Design review of a minibinder for a Mobiluncus mulieris Ltp-like protein

The target was the putative host cell surface-exposed lipoprotein Ltp-like HTH region domain-containing protein of Mobiluncus mulieris, or possibly one domain of it: MPDATVQAAATGVVPQPAQPTQPAQPKPQPKQQPQQPQQTKPNTVAPFQTRLTPQSSQECRNAIERAKSYNEWSHMSRQGLFRQLTSQYGERFSADAAGCALNNLQINYTLNALKSAQSYNEWSHMSKQGLYDQLVSEHGDNFTKEEAWWAVENLKADWNFNALESAKRYYLEMHMSKNAVYEQLISQYGGKFTKEQAHYAISQL

The starting design was a 71-residue minibinder: MRRVTPGYAELASMAKKDPFLRMKYKMTEEAKRRLREAGLDDLVEELERIVDKYPGISMATLYAYLEAAER

Every binding label here rests on scoring the interface of a predicted structure, so structures and outcomes alike were computed, not measured.

In the starting model, the binder's first helix lay along target Y120, W123 and S124 and reached target R169, Y170 and M174. The loop between binder helices 3 and 4 met target M126, Q134 and the loop bearing H139. Binder helix 2 touched target S74 and the target's N-terminal stretch, while helix 4 met target Y89. Each round made one change to the incumbent, the best design up to that point, and was judged against it.

1. Y54D was predicted to bind more weakly than the starting design. In the binder loop after helix 3, the tyrosine had rested against target D133, Q134, S137 and H139. With aspartate, the binder could not be placed reliably. Losing the broad ring and bringing a negative charge near target D133 may both have contributed. Y54 stayed.

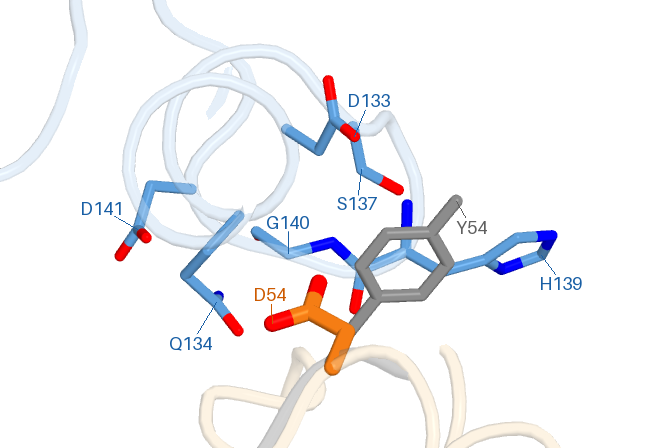
Y54D laid onto the earlier design's pose near target D133, Q134, S137 and H139, with the old side chain gray, the new one orange and target residues blue. Throughout, dashed lines are the polar contacts of just the one model drawn; the text goes by what most predictions agree on, which may be fewer bonds.

2. P55F, at the next loop position, was predicted to be deleterious. The proline had leaned on target M126, and the phenylalanine variant gave no dependable binding arrangement. Proline restricts the backbone, so it may have held the loop in a shape that a larger hydrophobic residue could not maintain. The starting design remained the incumbent.

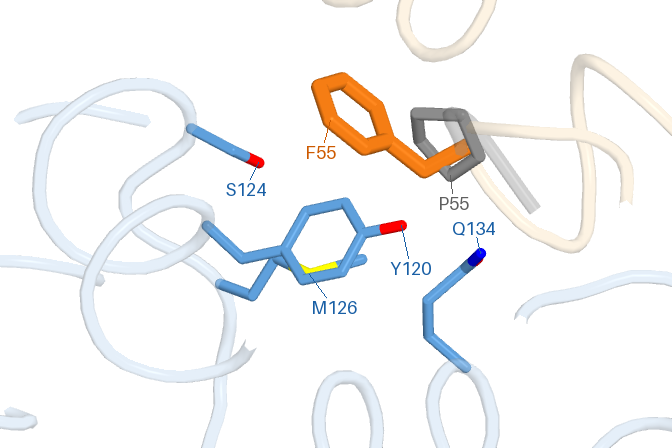
P55F beside target Y120, S124, M126 and Q134.

3. S13R, in helix 1, was predicted to bind more tightly. The serine had only grazed target W123 and R169, whereas the arginine lay against R169 in a shifted pose. This brought like charges together, but arginines can stack their flat guanidinium groups, and the added contact may have outweighed the repulsion. S13R was carried forward.

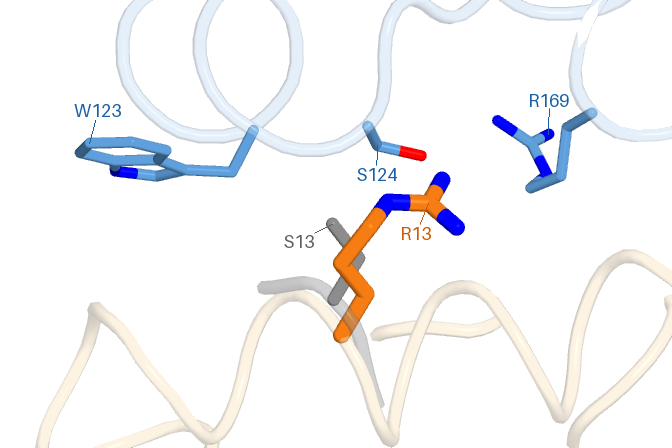
S13R with target W123, S124 and R169.

4. I50T was predicted to be strongly deleterious. The isoleucine, in helix 3, had supplied a nonpolar surface for target H139, and the threonine variant found no trustworthy pose. Threonine keeps the branched shape but is smaller and more polar, which suggests that hydrophobic cover for this histidine mattered. I50 was retained.

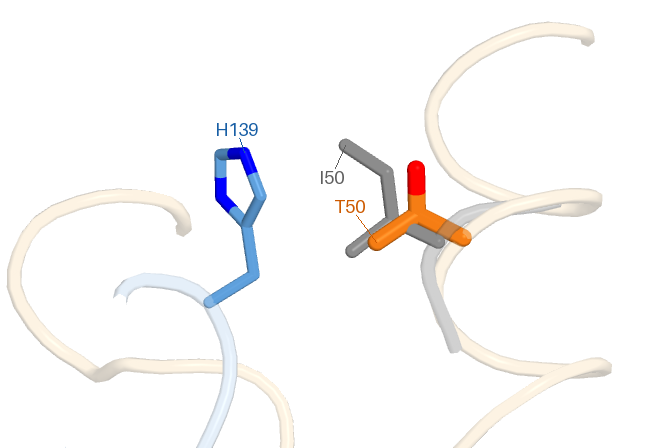
I50T laid onto the earlier design's pose, next to target H139.

5. V4L was predicted to be neutral. In the binder's N-terminal loop, valine had touched target M174. The pose moved with leucine, which made no consistent contact with the target. Since losing that contact had little effect, it probably contributed little to the interface. The incumbent kept V4.

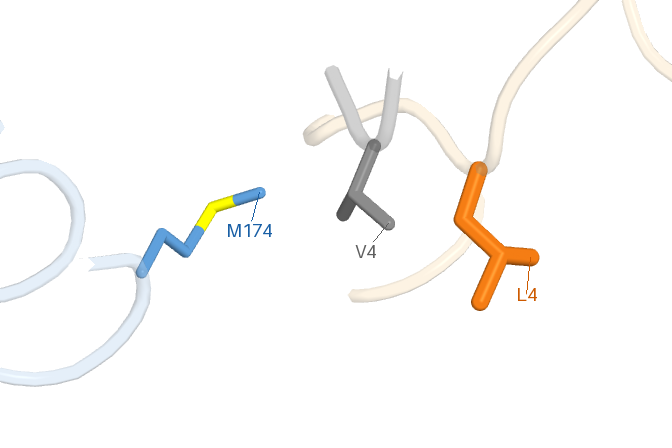
V4L and target M174.

6. With T61N, the binder was predicted to bind much more weakly. The threonine, in helix 4, had formed a hydrogen bond to target H139, and the variant's placement was uncertain. Asparagine can also form hydrogen bonds, but its amide has a different reach and geometry, so it probably could not stand in for the hydroxyl. The change was dropped.

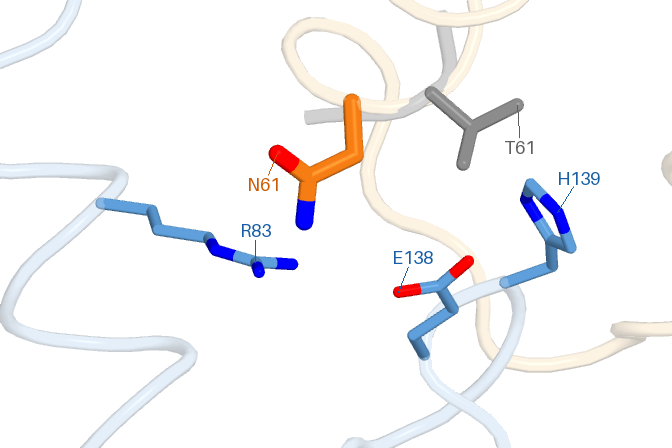
T61N laid onto the earlier design's pose, near target R83, E138 and H139.

7. S58V was predicted to weaken binding sharply. This loop serine had hydrogen-bonded to the backbone of target E138, shared a main-chain hydrogen bond with target H139, and nestled against H139 and G140. Valine yielded no reliable complex. It has no hydroxyl, and its branched side chain may have crowded the closely paired backbones. S58 stayed.

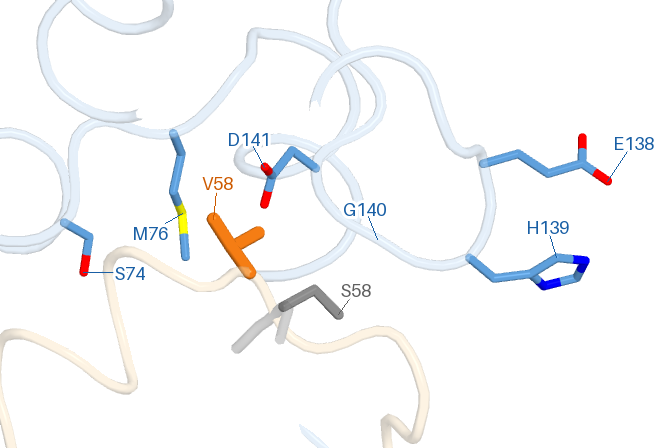
S58V among target S74, M76, E138, H139 and G140.

8. S58H was predicted to be strongly deleterious as well. The serine's contacts with target E138, H139 and G140 gave way to a model too uncertain to interpret. Histidine can donate and accept hydrogen bonds, so polarity alone was apparently insufficient, and the ring was probably too large for the space. The incumbent was unchanged.

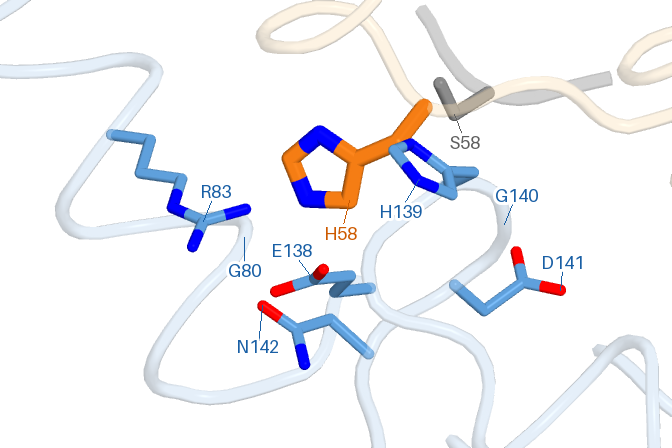
S58H with target R83, E138, H139, G140 and D141.

9. S58M was predicted to bind far more weakly than the incumbent. Methionine is flexible and unbranched, yet it too left the binder without a credible pose where serine had fitted against target E138 to G140. Together, the three replacements suggested a need for a small hydroxyl-bearing residue, although they did not separate size from hydrogen bonding. Serine was kept.

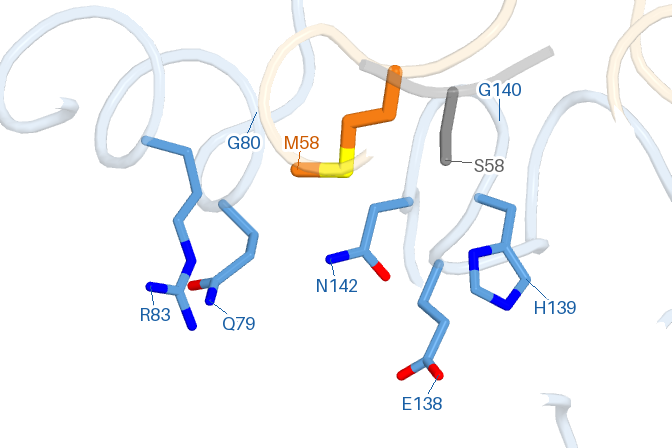
S58M near target Q79, R83, E138, H139 and G140.

10. E10Q was predicted to be beneficial. In helix 1, the glutamate had hydrogen-bonded to target S124 and formed a salt bridge with target R169. After a shift in pose, the glutamine only brushed target S124 and M126. These contacts did not explain the gain, although a neutral amide may cost less to withdraw from water than a carboxylate. The incumbent became S13R+E10Q.

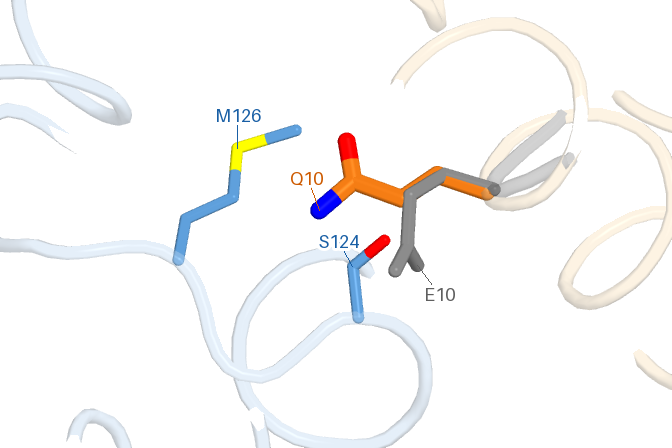
E10Q beside target S124 and M126, with the old binder laid onto the new pose.

11. R13Q lowered the predicted affinity. Arginine had lain against target R169, while glutamine made only glancing contact with target W123. As the binder moved, its P6 gained contact with target Q184, but its F20 left target M76 and its M23 left target W73. Relieving the like-charge pairing thus brought no net benefit, perhaps because arginine's reach helped seat the binder. R13 was retained.

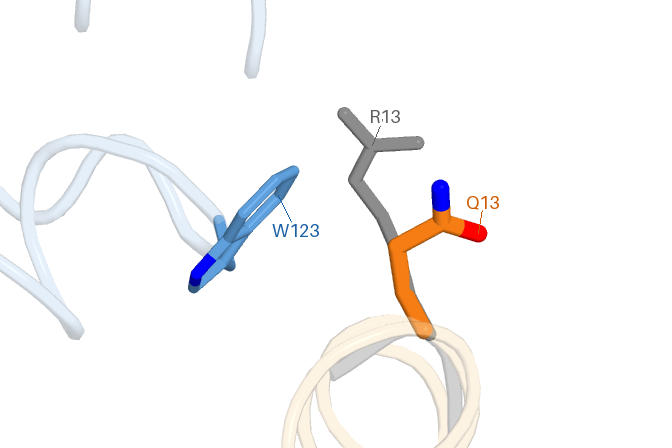
R13Q and target W123, with the old binder laid onto the new pose.

12. Q10Y was predicted to bind much more weakly. Tyrosine pressed against target S124, which glutamine had only skimmed, but the pose changed, separating binder R13 from target R169 and binder M14 from target Y120. The bulky ring seemed to win its local contact by displacing its neighbours on helix 1. Q10 stayed.

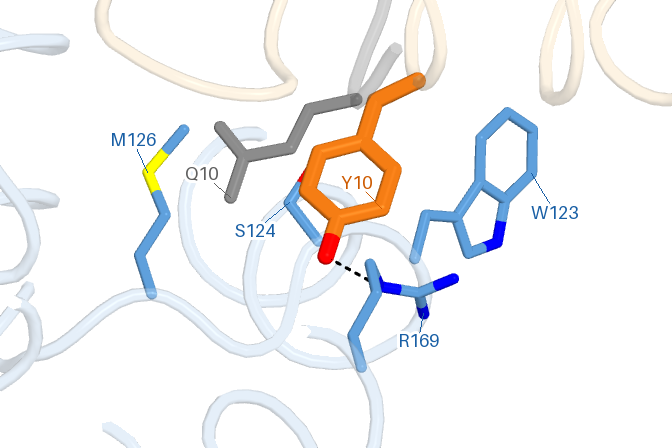
Q10Y among target W123, S124, M126 and R169.

13. For R13P, the prediction was strongly deleterious. Where arginine had met target R169, proline left no convincing bound arrangement. Proline lacks the backbone NH needed for helical hydrogen bonding, so it probably distorted helix 1 as well as removing the long side chain. That would account for its faring worse than glutamine. The change was discarded.

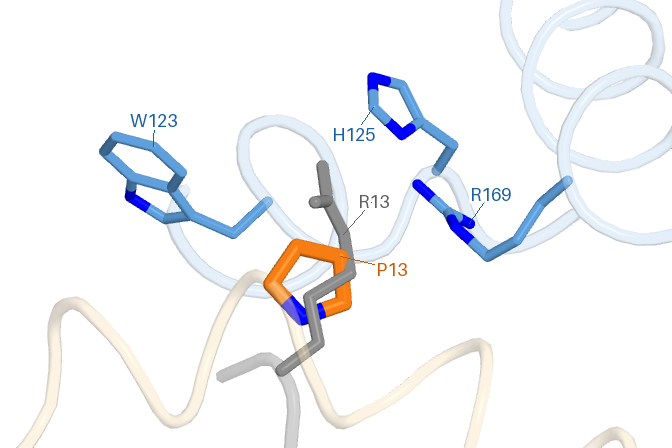
R13P with target W123, H125 and R169.

14. P55V brought a large loss in predicted binding. Valine is nonpolar and close in size to the proline that had contacted target M126, yet the variant could not be positioned with confidence. With phenylalanine also disfavored, the likeliest reading was that this loop depended on proline's backbone geometry. P55 remained.

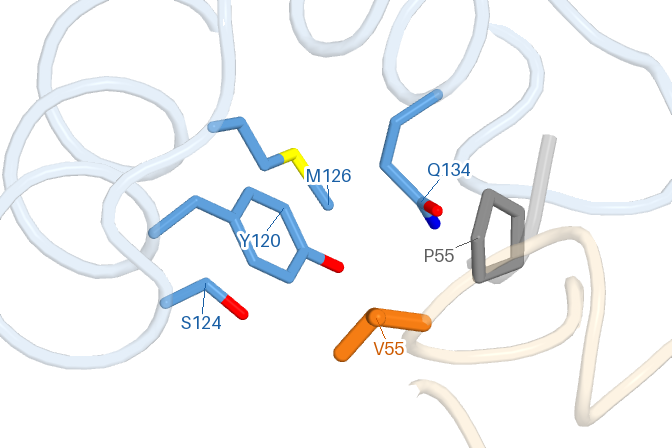
P55V near target Y120, S124, M126 and Q134.

15. L21F, in helix 2, was predicted to bind more tightly. Leucine had scarcely reached target S119 and Y120, whereas phenylalanine settled against Y120 as the pose adjusted. A longer, flat aromatic side chain plausibly closed the gap to the tyrosine ring. The incumbent became S13R+E10Q+L21F.

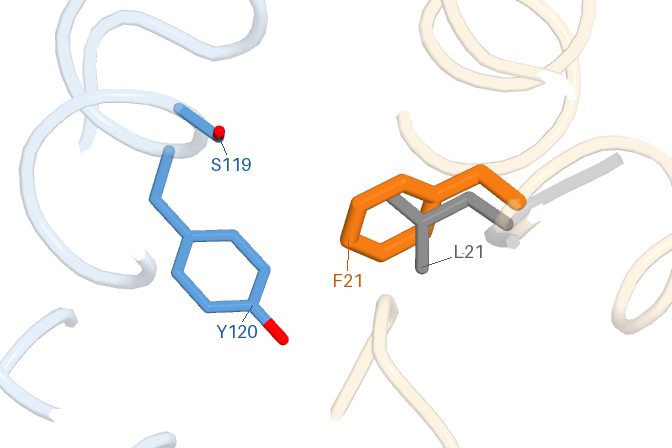
L21F beside target S119 and Y120.

16. K26E was predicted to be beneficial. Neither lysine nor glutamate at this helix 2 position made a lasting contact with the target, but the pose shifted and binder L66 came to rest on target Y89. The effect was presumably indirect, perhaps through overall charge or the arrangement of the binder's helices, and the contacts did not settle which. K26E was carried forward.

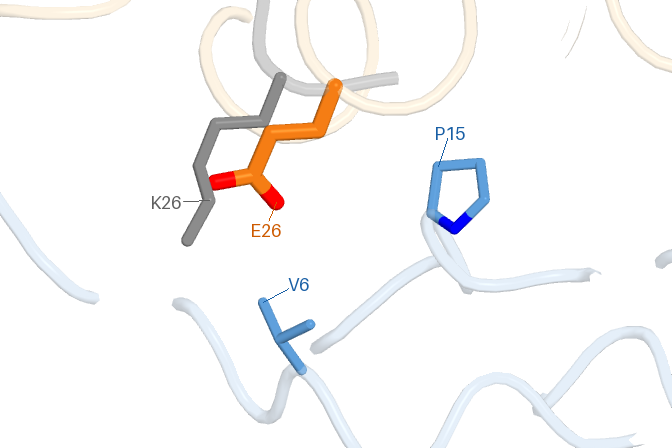
K26E with target V6 and P15.

17. F21W was predicted to bind far more weakly. In the incumbent, phenylalanine touched both target Y120 and W123. Tryptophan kept only Y120, and in the altered pose binder M14 lost its own contact with that tyrosine. Taken with leucine, this suggested a space that suited a single ring but was too tight for an indole. F21 stayed.

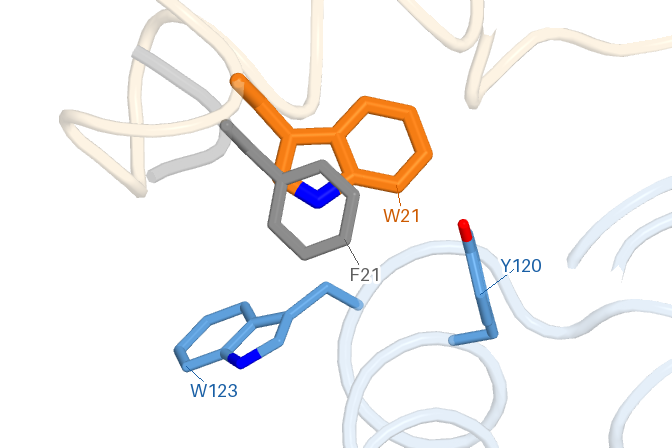
F21W next to target Y120 and W123.

18. Y63N was predicted to be deleterious. The helix 4 tyrosine had hydrogen-bonded to target Q84 and lain across Q84, S87 and Y89. In a shifted pose, asparagine hydrogen-bonded to target S87 and still touched Y89, but no longer reached Q84. The new bond apparently did not make up for the ring's length and surface, and Y63 was kept.

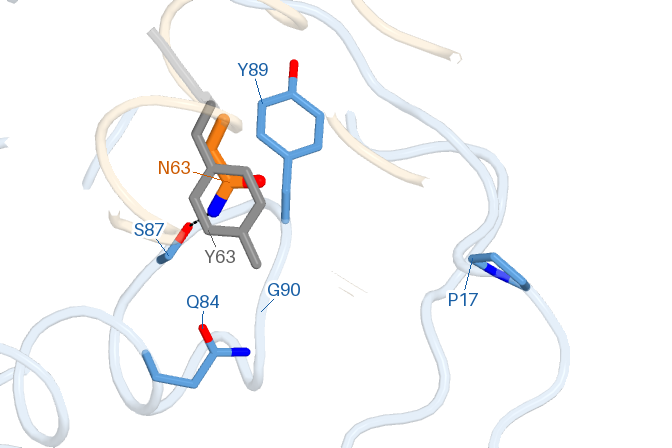
Y63N among target Q84, S87, Y89 and G90.

The best design overall was S13R+E10Q+L21F+K26E, predicted to bind far more tightly than the start: MRRVTPGYAQLARMAKKDPFFRMKYEMTEEAKRRLREAGLDDLVEELERIVDKYPGISMATLYAYLEAAER

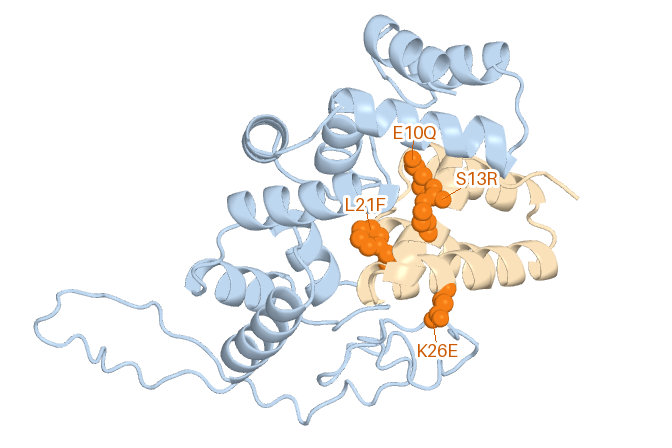
The whole final complex, with the target pale blue, the binder pale orange and the side chains that differ from the start as orange spheres.

This interface was modelled with confidence. Binder R13 still lay against target R169, and it also formed a salt bridge with target E173 and a hydrogen bond to the backbone of target W123, which may help explain why the like charges were tolerated. Binder Q10 rested on target S124. At positions that were never varied, binder P6 met target Y170 and M174, binder F20 met target W73, S74 and M76, and binder E70 hydrogen-bonded to target Y89.

Above all, the predictions favored a close fit around target H139 and its loop. On the binder, that meant hydrophobic I50, aromatic Y54 and the small hydroxyl side chains of S58 and T61, with P55 against target M126. Along the target surface from Y120 to S124 and near R169, they favored neutral glutamine at binder position 10, long arginine at 13 and phenylalanine at 21. They also preferred tyrosine at 63, spanning target Q84 to Y89, and glutamate over lysine at 26, away from any steady contact. They disfavored larger residues at 58, shorter polar ones at 50, 54 and 63, an amide at 61 or 13, loss of the proline at 55, proline at 13, and oversized rings at 10 and 21.